# Editing an antibody against ribonuclease VapC

The target is ribonuclease VapC from Actinomycetes: MRLVLDASVLIAWLDPEDAHHEQVLHALNGAAREEWAISSLTLAEVMTRAAADEERFAALGEAIADLELVVLPVDDGDAESLARLRSVSGLRMPDCCVLLTASAHGGRILSTDAQLVRRAGDLGLDARLP

The starting antibody Fv, with heavy chain (HC) and light chain (LC) each numbered sequentially: VH: QVQLQQSGPELVRPGASVKMSCKASGYESNDGAFHWVKQRPGQALEWIGMILHVLGKATLNQKFRGKATLNVDKSSNTAYMQLSSLTSEDSAVYYCARRESYIRYWGQGTTLTVSS VL: DIQMTQSPASLSASVGETVTITCRASENVYNSLTWYQQKQGKSPQLLVYNADNLAEGVPSRFSGSGSGTQFSLKINSLQPEDFGGYFCQHFISNYLTFGGGTKLEVK

In silico complex, binder last:
Amino acid sequence: MRLVLDASVLIAWLDPEDAHHEQVLHALNGAAREEWAISSLTLAEVMTRAAADEERFAALGEAIADLELVVLPVDDGDAESLARLRSVSGLRMPDCCVLLTASAHGGRILSTDAQLVRRAGDLGLDARLP
Amino acid sequence: QVQLQQSGPELVRPGASVKMSCKASGYESNDGAFHWVKQRPGQALEWIGMILHVLGKATLNQKFRGKATLNVDKSSNTAYMQLSSLTSEDSAVYYCARRESYIRYWGQGTTLTVSS
Amino acid sequence: DIQMTQSPASLSASVGETVTITCRASENVYNSLTWYQQKQGKSPQLLVYNADNLAEGVPSRFSGSGSGTQFSLKINSLQPEDFGGYFCQHFISNYLTFGGGTKLEVK
């Protein structure tokens, strides 16, 4: 089975001070045998938020690599799909990339964002809170 | 009032193709996924696949790859399923259903009879 | 693919009895299990979603339980209208599988 992560889950996993850290830790430990996947834009979002300088950027990249995530692309062929997803969901574009990843490549979405989970469900996708 | 109205019964010969429809009406939004399900007489329900209305992206049960093709027409809120290379094994009732976090609504079913 | 094993395949019971139908998944499906009733010649009708949430309008004599790989549907004090077919179903990672079904017949 494939688990599609959004930025909220990765940030919460990497930051012990995040309000959702314990919930995310528990959920990911319970899914340790599943394939963990993210969009390339989710990865960029996480790295932008958590990396302030080159040393932190490299350390974050190594921590992410240790998770053995499958990074799935977003390319120019996805533009219409992203526009449609944004139009119907009302979500921010990074969240629409999460929806796109799950719809194009399969998998269930894990997110701490209740609105993302609700909108994914409205579309008929599999999405859950930790 | 929410409805999933399916096309009428079909009687076809082996080797032919058939296309059946499922029209959604009465929804607050038309964004949910359509699911297609096969049931032979006295048999279990069998999932054929789903199609995301918004994207027209289908996911098929591996058993039905090459047999079933799913499409959606967004302007008419209608999902379509085509079955090809029909045999007697394809004689069944076919249901459409719509999922919003779980499957809440089912169509009335379309009976397909494949007969020589 | 996740296999769903539903048991028993058929069950005979009398009005007023309590029965239990089970589904076993080959892999963890969390709480993503749904129960349907299906009368002969009719579309399935939702009973329970997310393992233990009773759908609107379903009598309280129905209850679902379980998580992970083991799930049960219990019907307390069977009524004449409860005889018919019952199916479990999961939805995980955009794949959906039905159990083999249980035919509940009057004894």

All structures and binding changes here are computed, and none has been confirmed by measurement.

## HC S to T at position 101, LC S to N at position 93

HC S101 makes a backbone hydrogen bond to target G121, while LC S93 meets target G107, R108 and D126. Do similar polar residues change anything?

Result: The candidate ranks about level with the start, which remains the running best. HC T101 keeps the backbone bond. LC N93 reaches target M1, but LC Y30 loses its bond to target E34, so the changes may cancel.

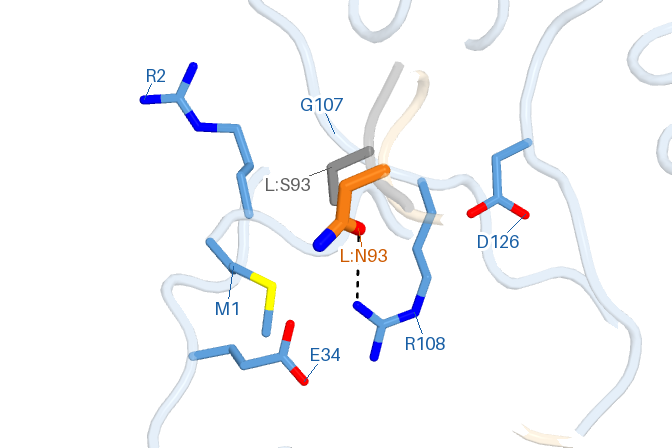
LC S to N at position 93 near target M1 and R108, with the old side chain gray, the new orange and the target blue. In every panel, a dashed line is a polar contact in that particular model; a bond that most other predictions lack is treated as absent in the text.

## HC V to W at position 54, LC Y to H at position 30

HC V54, in CDR-H2, rests against target R84, V88 and L123. LC Y30, in CDR-L1, hydrogen-bonds to target E34 and R108. How do new rings fare?

Result: The predicted effect is negative. LC H30 keeps those bonds. HC W54 gains target L85 and S103, but HC L55 and L52 lose those same partners, suggesting that it displaces its neighbors.

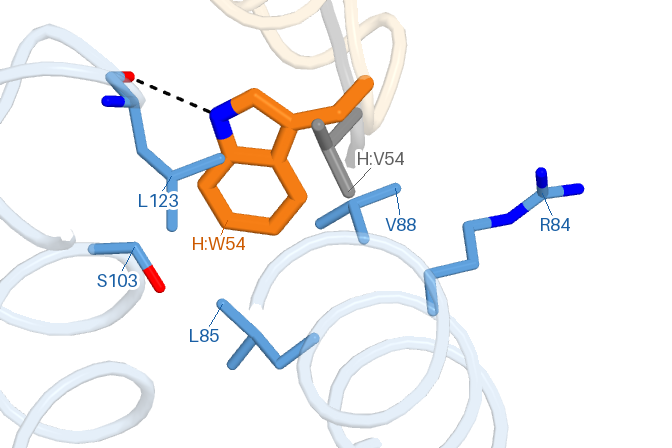
HC V to W at position 54, among target R84, L85, V88 and S103.

## HC S to E at position 101, LC N to D at position 28, LC S to T at position 93

HC S101 bonds to target G121, LC N28 grazes target M1, and LC S93 bonds to target R108 and D126. What do added acids and a threonine do?

Result: This candidate scores below the running best. The bonds to target G121 and R108 disappear, possibly explaining the drop, and LC D28 finds no lasting partner.

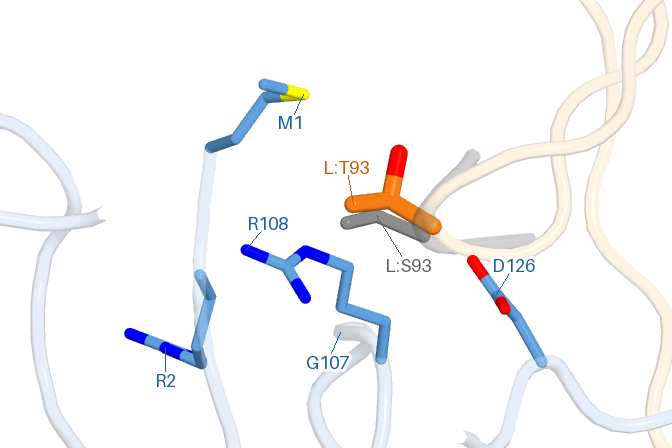
LC S to T at position 93, beside target G107, R108 and D126.

## HC D to N at position 31, LC S to Y at position 93

HC D31, in CDR-H1, touches target V88 and L123. LC S93, in CDR-L3, lies against target G107. Do an amide and an aromatic ring suit these sites?

Result: Predicted affinity increases, and both edits enter the running best. LC Y93 spreads across target M1, R2, E34, G107 and R108 and hydrogen-bonds to E34. HC N31 still touches target V88, now without a charge near target D122. Either edit could contribute.

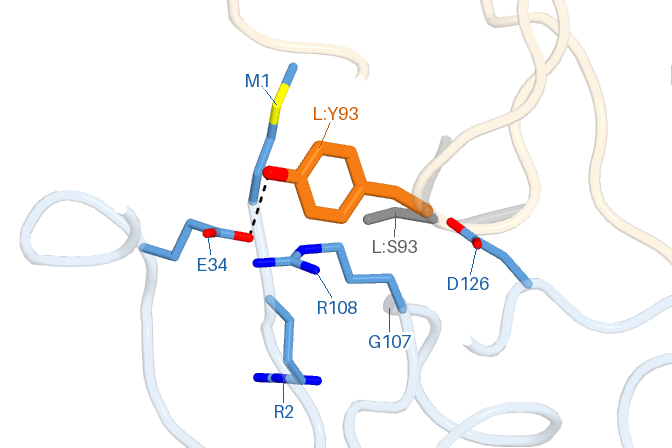
LC S to Y at position 93, with target M1, R2, E34 and R108.

## HC L to Y at position 55, HC E to D at position 100

HC L55 sits against helical target residues S81 and L85, and HC E100 skims target G121 and D122. What follows from enlarging one and shortening the other?

Result: A large predicted loss, with no reliable model of the complex. Tyrosine may fit the helix poorly, though no contacts can confirm that.

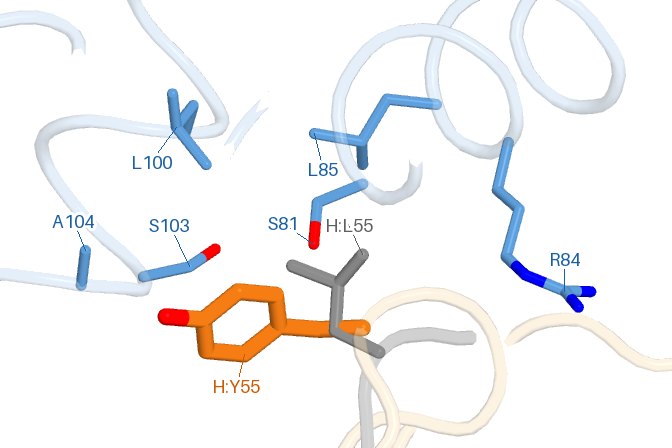
HC L to Y at position 55, near target S81 and L85.

## HC A to P at position 33, LC N to S at position 94

HC A33 brushes target L123 and G124, while LC N94 bonds to the backbone of target D126. How do proline and serine compare?

Result: The candidate ranks far lower, and its placement is uncertain. Proline could distort the loop, or serine could be too short to bond.

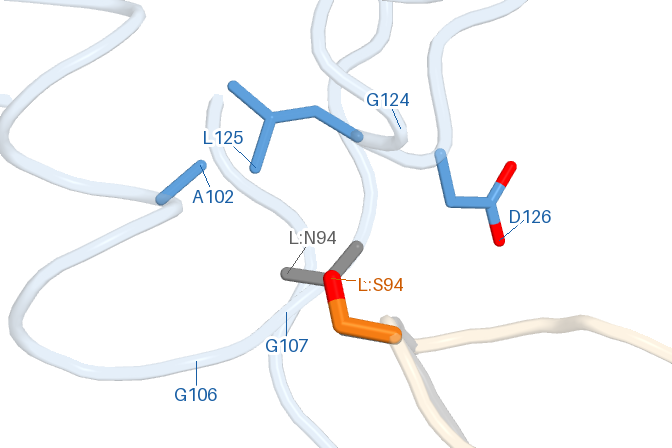
LC N to S at position 94, near target A102 and D126.

## HC E to T at position 28, HC S to W at position 29, HC R to F at position 99

HC E28 and S29 have no stable target contact, and HC R99, in CDR-H3, only grazes target G124. What happens with fewer charges and more rings?

Result: A predicted gain, and this trio is carried forward. HC W29 lies against target D122 and L123 and bonds to the backbone of V88. HC F99 covers target G124, whose lack of a side chain probably lets a ring approach. HC T28 stays clear of the target.

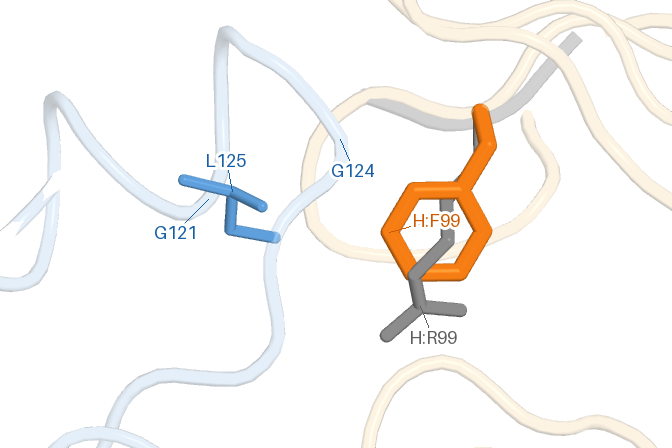
HC R to F at position 99, beside target G124.

## HC G to A at position 32, HC L to F at position 52

HC G32 lightly meets target D122 and L123, and HC L52 contacts target G124 and L125. Is there room for larger residues?

Result: The predicted effect is strongly negative, with no dependable binding pose. Crowding at either position is a plausible cause.

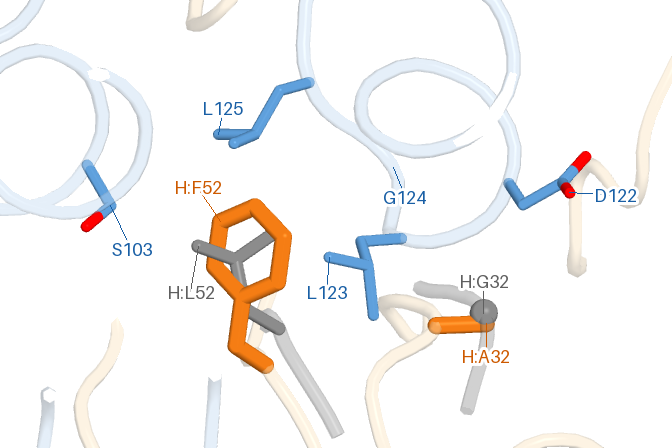
HC G to A at position 32 and L to F at position 52, overlaid on the earlier pose near target D122 to L125.

## HC W to F at position 29, HC N to D at position 31

HC W29 bonds to the backbone of target V88, which HC N31 also touches. Can phenylalanine and aspartate stand in?

Result: Predicted affinity decreases. HC F29 holds no lasting contact, and HC D31 only skims the surface. Phenylalanine lacks tryptophan's reach and ring NH, a likely part of the loss.

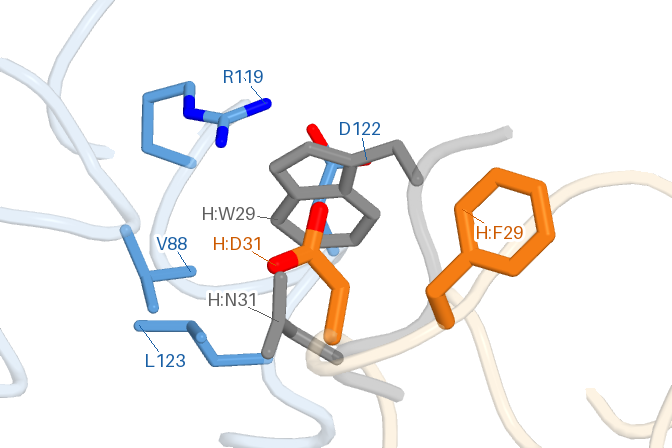
HC W to F at position 29 and N to D at position 31, near target V88, D122 and L123.

## HC H to T at position 53, LC Y to L at position 95

Neither HC H53 nor LC Y95 consistently touches the target. Do such positions matter?

Result: The candidate scores above the running best and replaces it. The new residues also stay off the target, so contacts do not explain the gain. Loop shape might be involved.

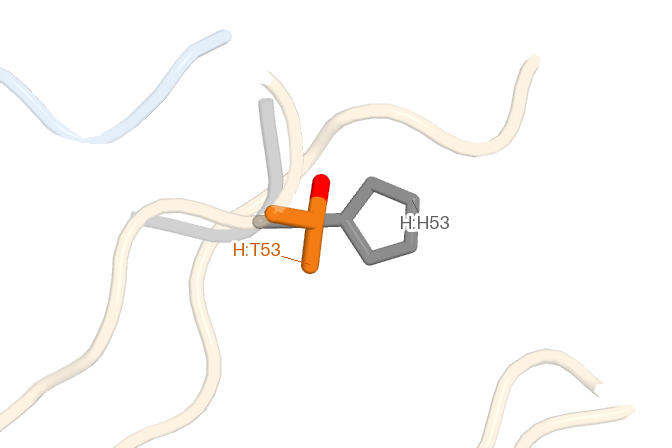
HC H to T at position 53, with no target residue close enough to draw.

## HC L to F at position 52, HC L to A at position 55

HC L52 now touches target S103, G124 and L125, and HC L55 touches target S81 and L85. Can bulk shift between them?

Result: It ranks far lower, and the complex cannot be modelled with confidence. Phenylalanine may crowd one site while alanine underfills the other.

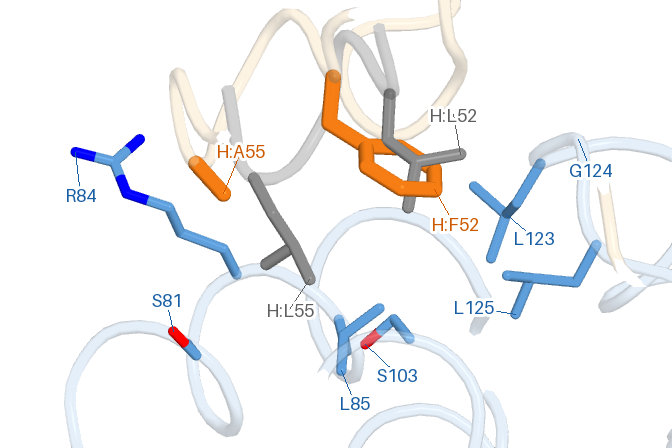
HC L to F at position 52 and L to A at position 55, superimposed on the earlier pose near target L85, S103 and L125.

## HC F to S at position 99, LC Y to L at position 93

HC F99 covers target G124, and LC Y93 spans the patch around target E34 and R108. Will smaller side chains serve?

Result: Predicted affinity decreases sharply, and no trustworthy pose emerges. Both rings are gone, so their roles cannot be separated.

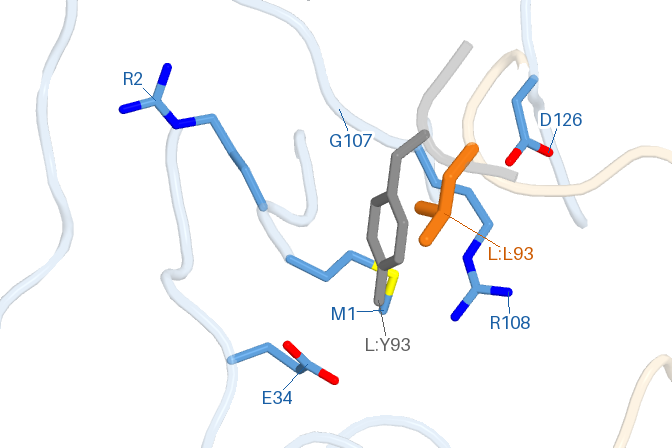
LC Y to L at position 93, near target M1, E34 and R108.

## HC L to M at position 52, HC V to F at position 54, LC I to V at position 92

HC L52 reaches target G124, HC V54 meets target R84, and LC I92 leans on target R108. Are hydrophobic residues interchangeable here?

Result: The candidate scores far below the running best. Those contacts fade or vanish. HC F54 takes target L85 from HC L55, as tryptophan did, suggesting again that a ring disturbs neighboring packing.

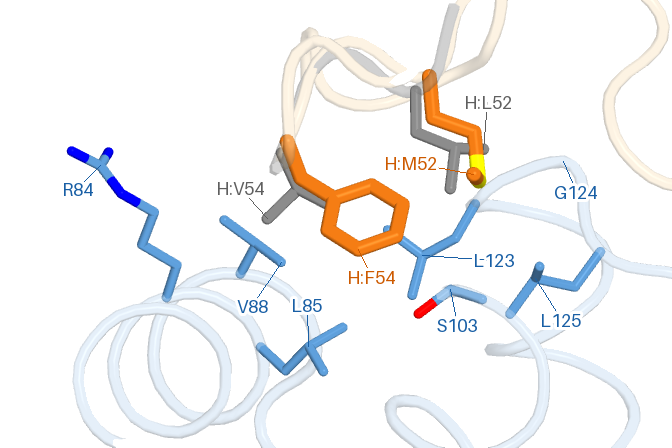
HC L to M at position 52 and V to F at position 54, among target R84, L85, S103 and L125.

## LC Y to L at position 30, LC N to K at position 31

LC Y30 hydrogen-bonds to target R108, and LC N31 to target R128. How do leucine and lysine fare beside these arginines?

Result: A large predicted loss. Both bonds disappear, though LC L30 still touches target R128. Leucine's side chain cannot hydrogen-bond, and lysine is probably repelled by the positive charges.

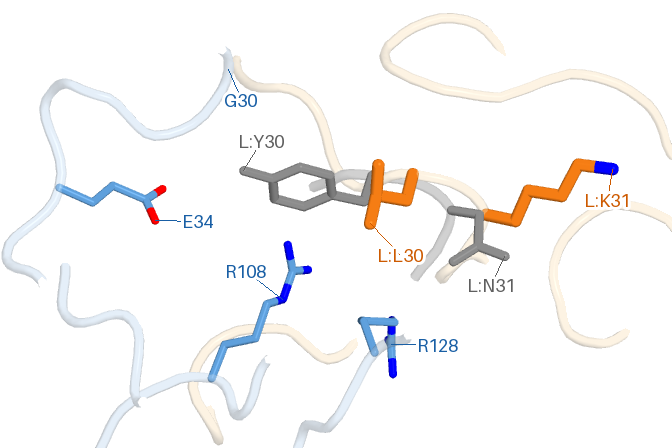
LC Y to L at position 30 and N to K at position 31, near target R108 and R128.

## HC L to I at position 52, LC N to D at position 94

HC L52 contacts target S103, G124 and L125. LC N94 now bonds to the backbone of target A102 and D126. Can close chemical relatives substitute?

Result: The predicted effect is strongly negative, leaving the binding mode unresolved. Isoleucine branches differently, and aspartate replaces a hydrogen-bond donor with a negative charge near target D126. Either might be responsible.

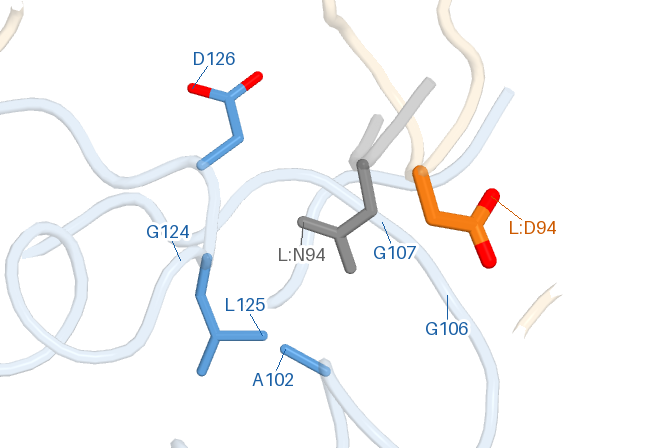
LC N to D at position 94, near target A102 and D126.

## LC N to T at position 31, LC F to N at position 91

LC N31 bonds to target R128, while LC F91 rests on target L125 and D126. What do threonine and asparagine offer?

Result: This candidate ranks lower. LC T31 preserves the bond, but LC N91 only grazes target D126, so lost ring packing is the likelier cause.

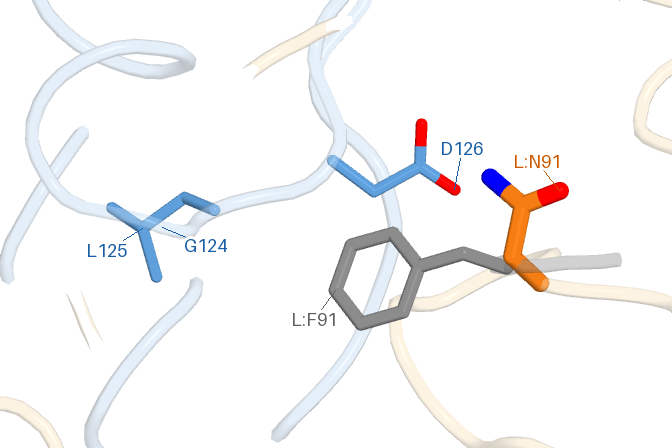
LC F to N at position 91, beside target L125 and D126.

## HC L to E at position 55, LC Y to F at position 93

HC L55 touches target S81 and L85, and LC Y93 hydrogen-bonds to target E34. What comes of adding a charge and removing a hydroxyl?

Result: Predicted affinity decreases steeply, without a convincing pose. Glutamate may suit target L85 poorly, and phenylalanine lacks the hydroxyl to bond with target E34.

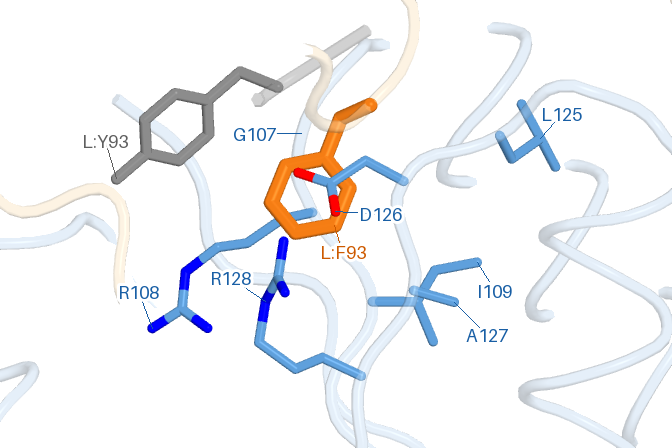
LC Y to F at position 93, placed on the earlier pose near target R108, D126 and R128.

## The final design and what VapC wants

The overall best carries HC T28, W29, N31, T53 and F99 with LC Y93 and L95. It ranks far higher than the start in predicted binding, and its interface is modelled with confidence.

Its sequence: VH: QVQLQQSGPELVRPGASVKMSCKASGYTWNNGAFHWVKQRPGQALEWIGMILTVLGKATLNQKFRGKATLNVDKSSNTAYMQLSSLTSEDSAVYYCARFESYIRYWGQGTTLTVSS VL: DIQMTQSPASLSASVGETVTITCRASENVYNSLTWYQQKQGKSPQLLVYNADNLAEGVPSRFSGSGSGTQFSLKINSLQPEDFGGYFCQHFIYNLLTFGGGTKLEVK

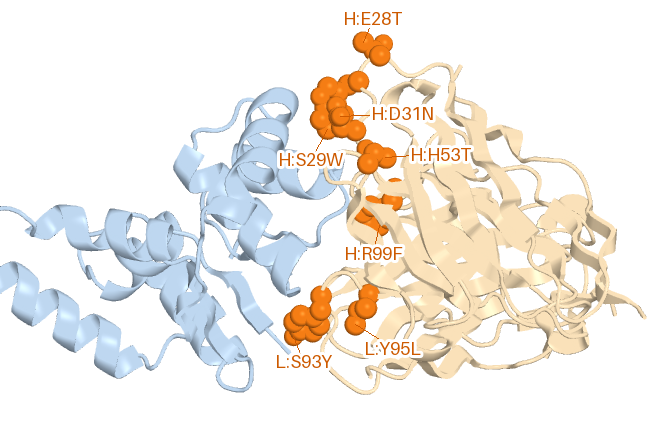
The final complex, with the target pale blue, the binder pale orange and side chains that differ from the start as orange spheres.

Because edits came in groups, preferences at single positions are inferences. On the heavy chain, the predictions favor tryptophan at 29 and neutral asparagine at 31 near target V88, and phenylalanine at 99 over target G124. They also favor keeping HC L52, V54 and L55 against the largely hydrophobic patch around target L85, V88, L123 and L125. Every candidate altering that trio ranks lower, so rings, charges and even similar aliphatic residues look risky there.

On the light chain, the predictions favor rings combined with neutral hydrogen bonding: tyrosines at 30 and 93 around target E34 and R108, and phenylalanine at 91 against target L125. Asparagines at LC 31 and 94 supply bonds to target R128 and the target backbone. The models argue against stripping those rings or hydroxyls, or placing lysine beside target R128 or aspartate beside target D126.